User: The target is a mobilization protein from Bacteroides.

Target sequence: MIVEGVTFNEERVRNMKKRDFINTHKNVFFLDRPPEEREKTLSSIYDDIASSGAARQKKDDCIL

Starting nanobody, numbered sequentially along the chain: QVQLVESGGGLVQAGGSLRLSCAASGRPVSDDNMGWFRQAPGKEREFVAVVYSIDGGTDYAHSVKGRFTISRDNAKNTVYLQMNSLKPEDTAVYYCAVALADSRGRPGWYWGQGTQVTVSS

Co-folded model of the target and the binder:
Amino acid sequence: MIVEGVTFNEERVRNMKKRDFINTHKNVFFLDRPPEEREKTLSSIYDDIASSGAARQKKDDCIL
Amino acid sequence: QVQLVESGGGLVQAGGSLRLSCAASGRPVSDDNMGWFRQAPGKEREFVAVVYSIDGGTDYAHSVKGRFTISRDNAKNTVYLQMNSLKPEDTAVYYCAVALADSRGRPGWYWGQGTQVTVSS
Repeated sequence: MIVEGVTFNEERVRNMKKRDFINTHKNVFFLDRPPEEREKTLSSIYDDIASSGAARQKKDDCIL
Repeated sequence: QVQLVESGGGLVQAGGSLRLSCAASGRPVSDDNMGWFRQAPGKEREFVAVVYSIDGGTDYAHSVKGRFTISRDNAKNTVYLQMNSLKPEDTAVYYCAVALADSRGRPGWYWGQGTQVTVSS
């Protein structure tokens, strides 16, 4: 997943707790923004990655 | 006080490879998120790669994903950037960086002196 020029490793993100993802990345990315906006953006990124993985896994289960 | 010393830059032809090193002192590299940034003439400094302290995971700028690899060697207290399939647009000063908070607790990057990478066509 590409967000603002960064390619995130989706499998790694799916294996992280949401809190750990936000706490780790809020000190690395989007530093030009207030802390609340950084966390909101990171929360959305996490949810989008998690949701895309769940949809793929659910689809694969239906095939079997 | 953390100190970062980059090395391994130089002149290379397009398609070539270089390995940059960042010798750190004052703090273990495993304690902090470590990264590489670069600045081409007339451009703003841009993110290249990061290795995370929490799990050793990595993220990359889209422009270098698949060509560059960040890694760390905790025993040598050193961070590396392996650069493959180099392009003229990769020409820049490359900075090693450590993610630290300033005196007010605001997150930011502390930079080394930089090492020049020049990719000729």

All structures and effects on binding here are predictions, with no experiment behind them. What does Y52A do to the nanobody?

Reply: Y52A underperforms the starting design in silico. In CDR2, Y52 rests against target R12, T24, H25 and V28 and hydrogen-bonds to H25. Alanine leaves no reliable binding pose, probably because a methyl group cannot fill the ring's space.

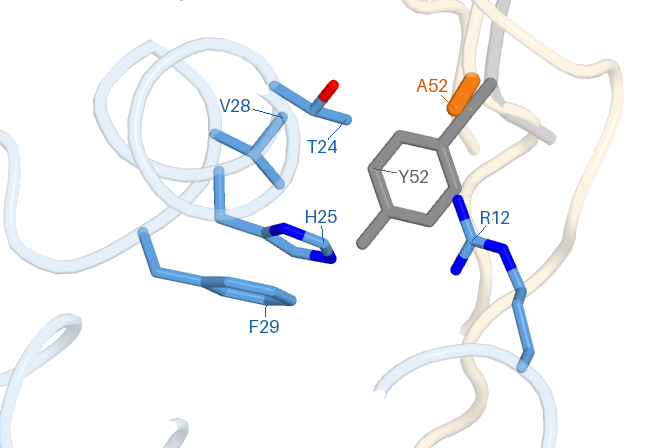
Y52A, with the old side chain gray, the new one orange, and target R12, T24, H25 and V28 blue. Each close-up shows one of several predicted models, with close polar atoms joined by dashes; the discussion ignores those that don't recur across predictions.

User: What about D59Y?

Reply: D59Y is expected to enhance affinity and becomes the incumbent. This CDR2 aspartate touches target F8, hydrogen-bonds to the N9 backbone and forms a salt bridge with R12. Tyrosine instead lies against target F8, N9, R12, H25 and F29, hydrogen-bonding to R12 and H25. That broader fit seems to outweigh losing the salt bridge, binder V50's contact with target V28, and the hydrogen bonds from binder Y52 and H62 to target H25 and T7. Y52 now bonds to the target's T24 backbone.

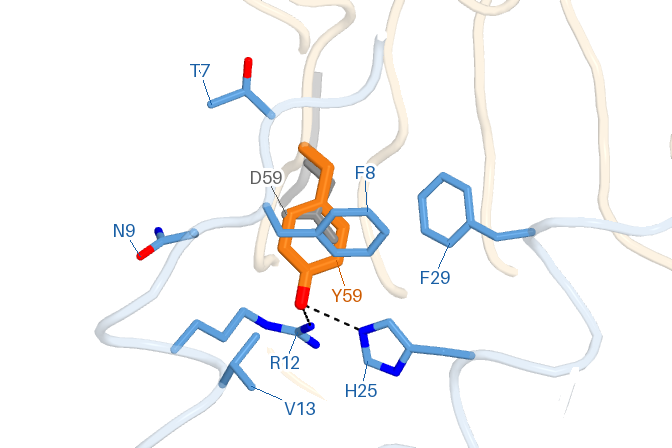
D59Y among target F8, N9, R12, H25 and F29.

User: With Y59 in place, how does Y52N fare?

Reply: This candidate is far less likely to bind, by the model, and has no dependable pose. Asparagine can form hydrogen bonds, but presumably cannot replace the ring's broad contact with target R12, T24, H25 and V28.

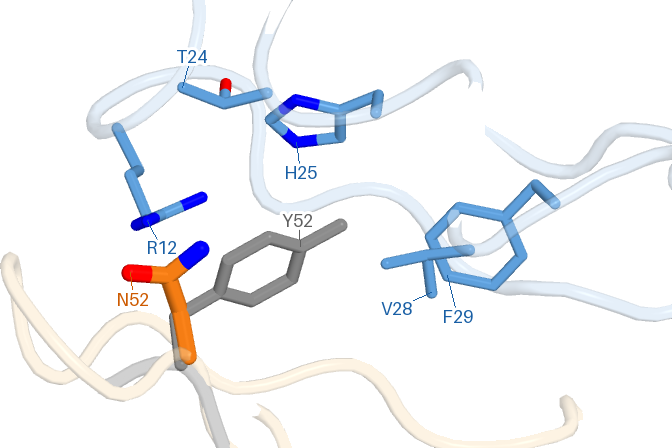
Y52N laid onto the earlier pose, beside target R12, T24, H25 and V28.

User: And V50I together with D55Y?

Reply: The modelled interaction gets much weaker. In the incumbent's CDR2, V50 grazes target V28 and F29, while D55 forms a salt bridge with target R12. The pair leaves the docking uncertain. Lost charge pairing or added bulk could be responsible, but neither substitution is isolated.

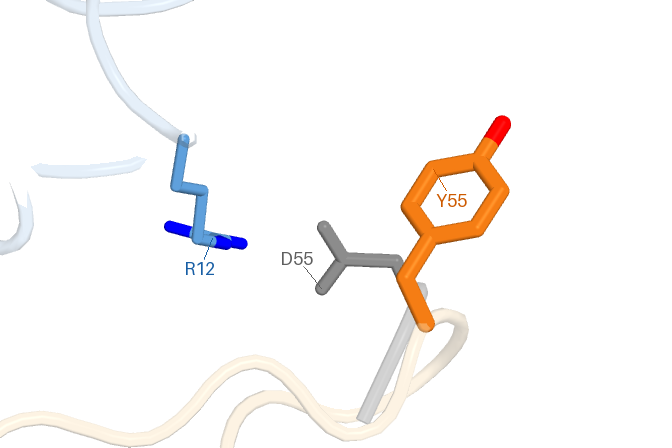
D55Y laid onto the earlier pose, near target R12.

User: What happens with I54V and Y59M?

Reply: The pair underperforms heavily in silico, with no trustworthy pose. I54 in CDR2 only brushes target R12, whereas methionine at 59 removes both the ring and the hydroxyl serving target R12 and H25. That makes Y59M the likelier cause, though the effects cannot be separated.

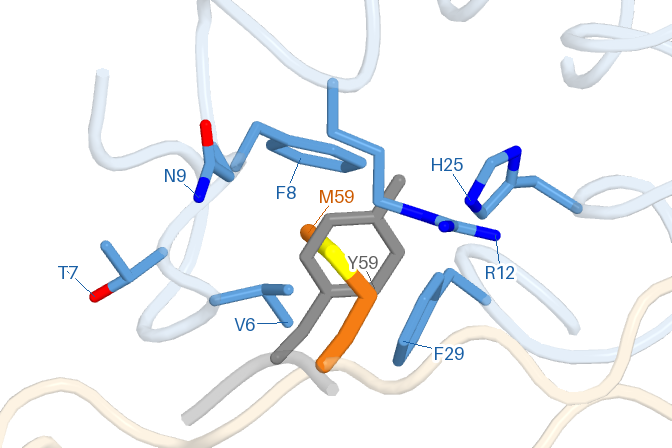
Y59M with target F8, N9, R12, H25 and F29.

User: How about P107V in CDR3?

Reply: P107V is expected to reduce affinity sharply. Proline sits against target N27 and L31, and with valine the model cannot place the nanobody reliably. Both are small and nonpolar, so proline's shape or its restraint on the loop may be what matters.

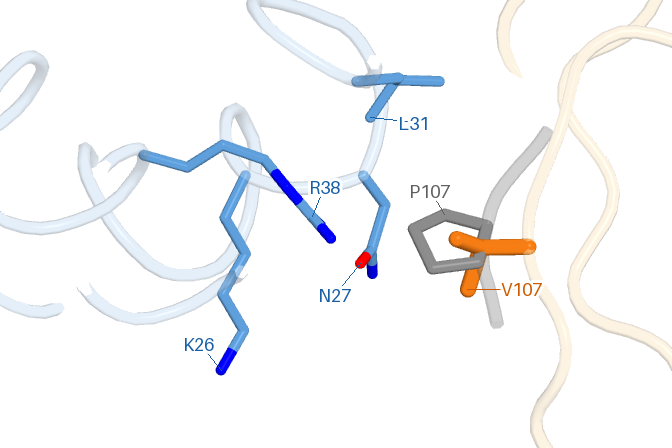
P107V laid onto the earlier pose, by target K26, N27, L31 and R38.

User: What does A101L do?

Reply: It outperforms the incumbent in silico and is carried forward with D59Y. This CDR3 alanine makes no consistent contact, while the longer leucine reaches target N27, plausibly extending the interface.

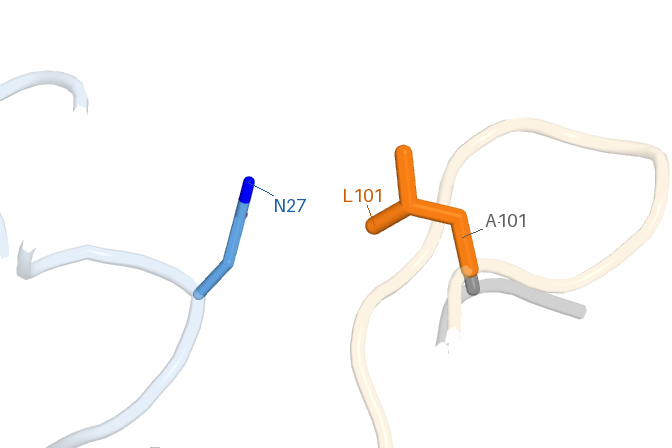
A101L next to target N27.

User: What about Y52N combined with Y59K?

Reply: By the model, binding becomes far less likely. Both CDR2 rings around target R12 and H25 disappear, and no convincing pose remains. Lysine may also be repelled by R12, but Y52N is already very costly alone, so lysine's share is unclear.

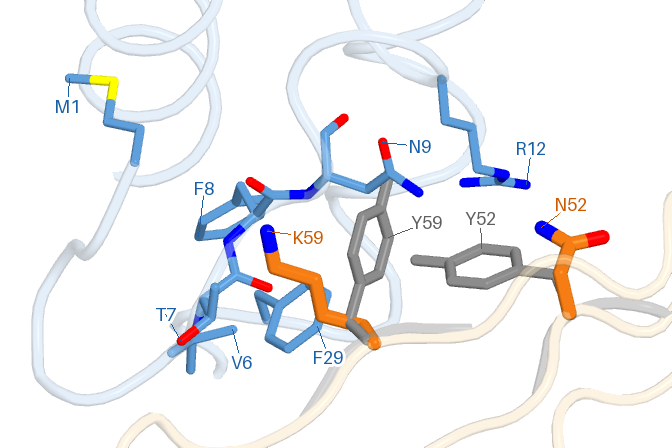
Y59K and Y52N laid onto the earlier pose, with target F8, N9, R12 and F29.

User: And M34T with Y59D?

Reply: The modelled interaction gets weaker. Position 34 in CDR1 has no lasting target contact with either residue. Aspartate at 59 restores the original salt bridge to target R12 and the original hydrogen bonds, but gives up its position's packing against H25 and F29. This fits a preference for tyrosine's wider coverage, although M34T could contribute indirectly.

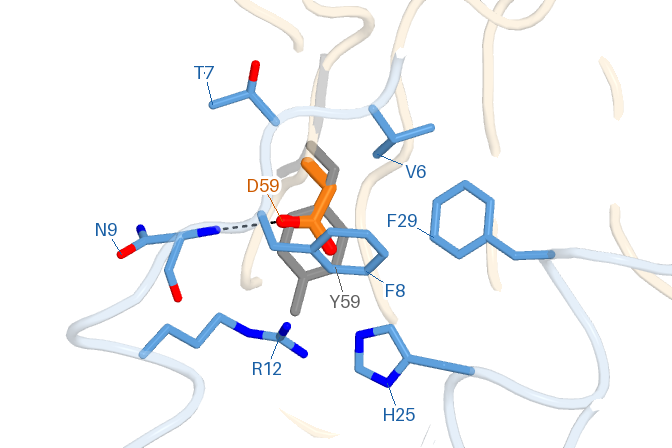
Y59D facing target F8, N9, R12, H25 and F29.

User: How do Y52F and L100S fare together?

Reply: They perform about as well as the incumbent in silico, and neither is kept. Phenylalanine loses the packing and backbone hydrogen bond at target T24, retains R12, H25 and V28, and adds F29. Position 100 in CDR3 makes no steady contact either way. The ring at 52 therefore appears more important than its hydroxyl.

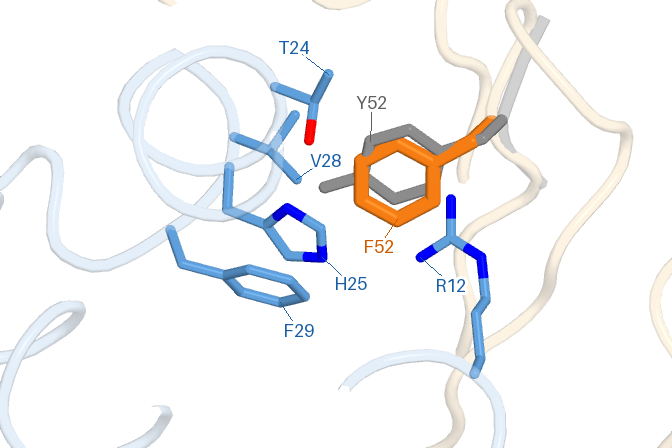
Y52F beside target R12, T24, H25, V28 and F29.

User: What is predicted for Y59S?

Reply: Y59S is expected to reduce affinity. Serine only skims target V6, T7, F8 and F29, and is apparently too short to reproduce tyrosine's bonds to R12 and H25. Binder Y52 switches its hydrogen bond back to target H25, and binder L101 loses contact with target N27.

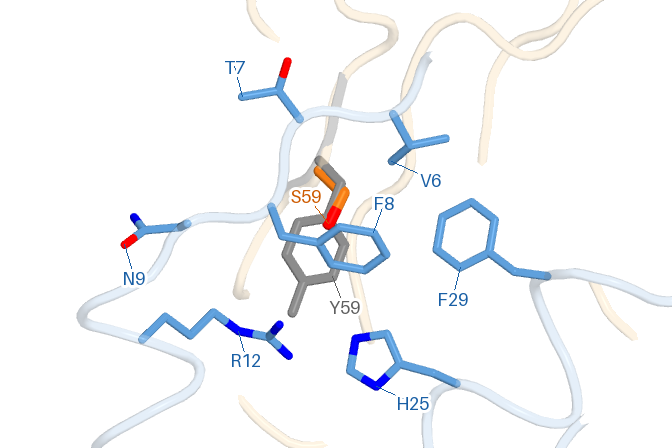
Y59S with target V6, T7, F8, R12, H25 and F29.

User: What about G108S?

Reply: The modelled interaction is essentially unchanged, so the incumbent stays. Glycine and serine at this CDR3 position both make only glancing contact with target L31.

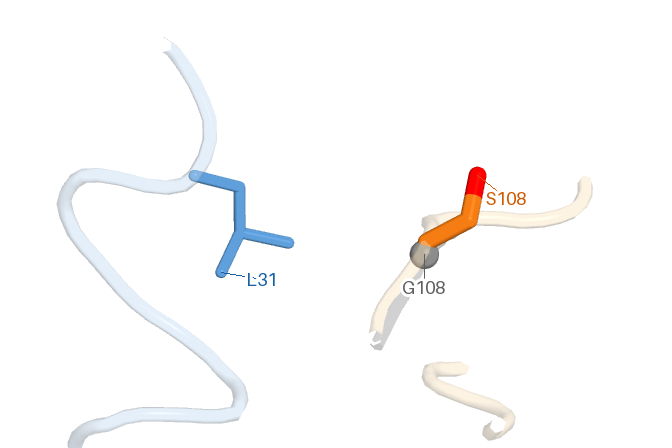
G108S near target L31.

User: And Y59F?

Reply: This candidate underperforms by a wide margin in silico, and its pose is unresolved. Phenylalanine lacks only the hydroxyl, which points to the importance of the hydrogen bonds to target R12 and H25. Since aspartate and serine still yield poses, a bulky group with no polar tip may suit this partly polar site especially poorly.

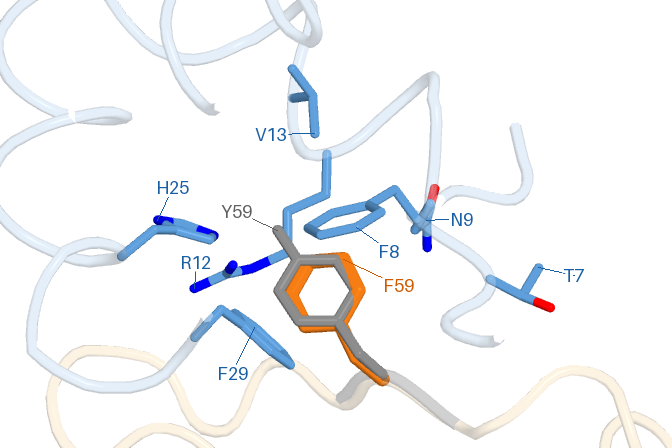
Y59F laid onto the earlier pose, among target F8, N9, R12, H25 and F29.

User: What does W109V do?

Reply: A large drop in affinity is expected. In the incumbent's CDR3, W109 leans on target V28 and hydrogen-bonds to its backbone. Valine has neither the broad ring nor a side-chain donor, which may explain why no reliable pose emerges.

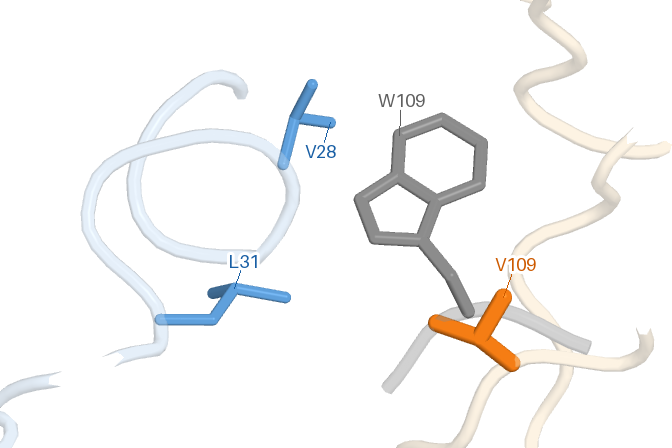
W109V laid onto the earlier pose, by target V28 and L31.

User: How about Y52F with G108F?

Reply: This candidate is more likely to bind, by the model, and becomes the incumbent. F52 again trades target T24 for F29 while keeping R12, H25 and V28. Binder F108, like glycine, hardly meets target L31, and binder L101 loses its contact with target N27. These contacts do not explain the gain, and neither substitution appears alone, so the credit belongs to the pair.

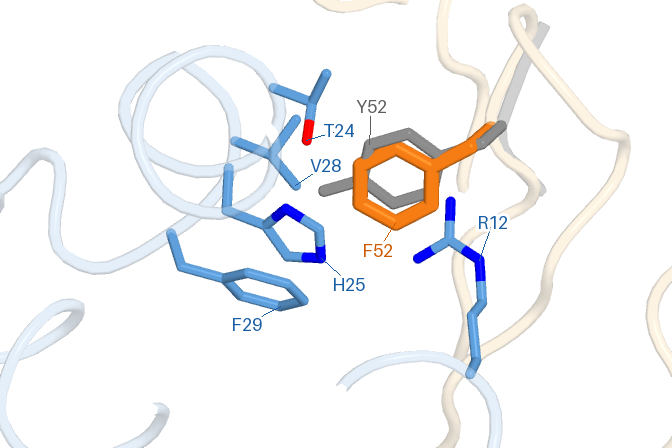
Y52F with target R12, T24, H25, V28 and F29.

User: What happens with V50Y and W109M?

Reply: The modelled interaction gets far weaker, and the complex has no clear pose. Methionine cannot donate tryptophan's hydrogen bond to the target's V28 backbone, while tyrosine may crowd the spot where binder V50 lightly meets target V28 and F29. Either or both could be responsible.

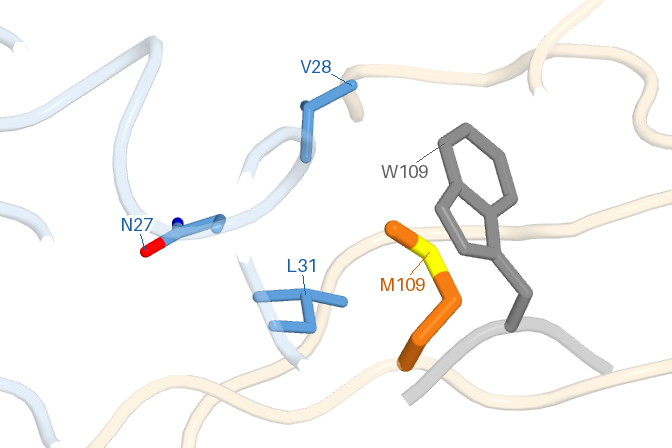
W109M near target N27, V28 and L31.

User: Which design comes out best overall?

Reply: The one carrying Y52F, D59Y, A101L and G108F. It far outperforms the starting nanobody in silico, and its interface is predicted with confidence.

Its sequence: QVQLVESGGGLVQAGGSLRLSCAASGRPVSDDNMGWFRQAPGKEREFVAVVFSIDGGTYYAHSVKGRFTISRDNAKNTVYLQMNSLKPEDTAVYYCAVALLDSRGRPFWYWGQGTQVTVSS

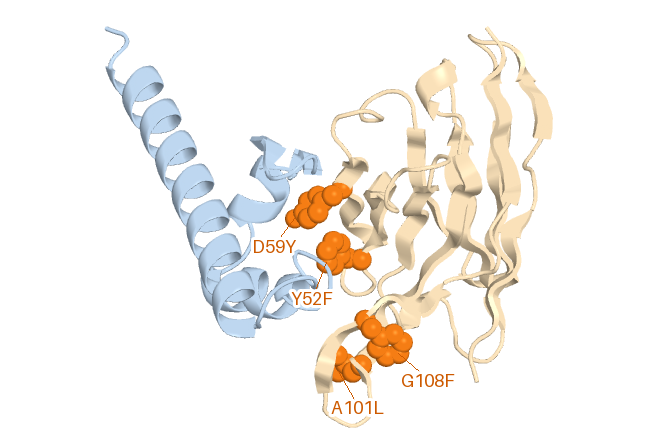
The final complex, with the target pale blue, the binder pale orange and the substituted side chains as orange spheres.

User: What does this target want from a binder?

Reply: The predictions favor two aromatic CDR2 residues around target R12, H25 and F29. Binder position 59 does best with tyrosine, apparently for both its ring and its hydroxyl, while 52 accepts tyrosine or phenylalanine. In CDR3, they favor P107, which in the final design meets target N27, L31 and R38, and W109, which offers target V28 both packing and a backbone hydrogen bond. L101 and F108 belong to the best design, but neither has a firm contact there to explain its value.

Several supporting contacts persist from the start. Binder D55 pairs with target R12, and binder N33 touches target V28. From the framework, F47 covers target V6 and F29, K65 rests on target T7, and Y60 and H62 make backbone-to-backbone hydrogen bonds with target T7 and G5. None of these is probed alone.

The predictions argue against small side chains at 52, replacing Y59 even with phenylalanine, and valine at 107 or 109. Enlarging V50 or removing D55's charge also warrants caution, though that evidence comes only from paired substitutions.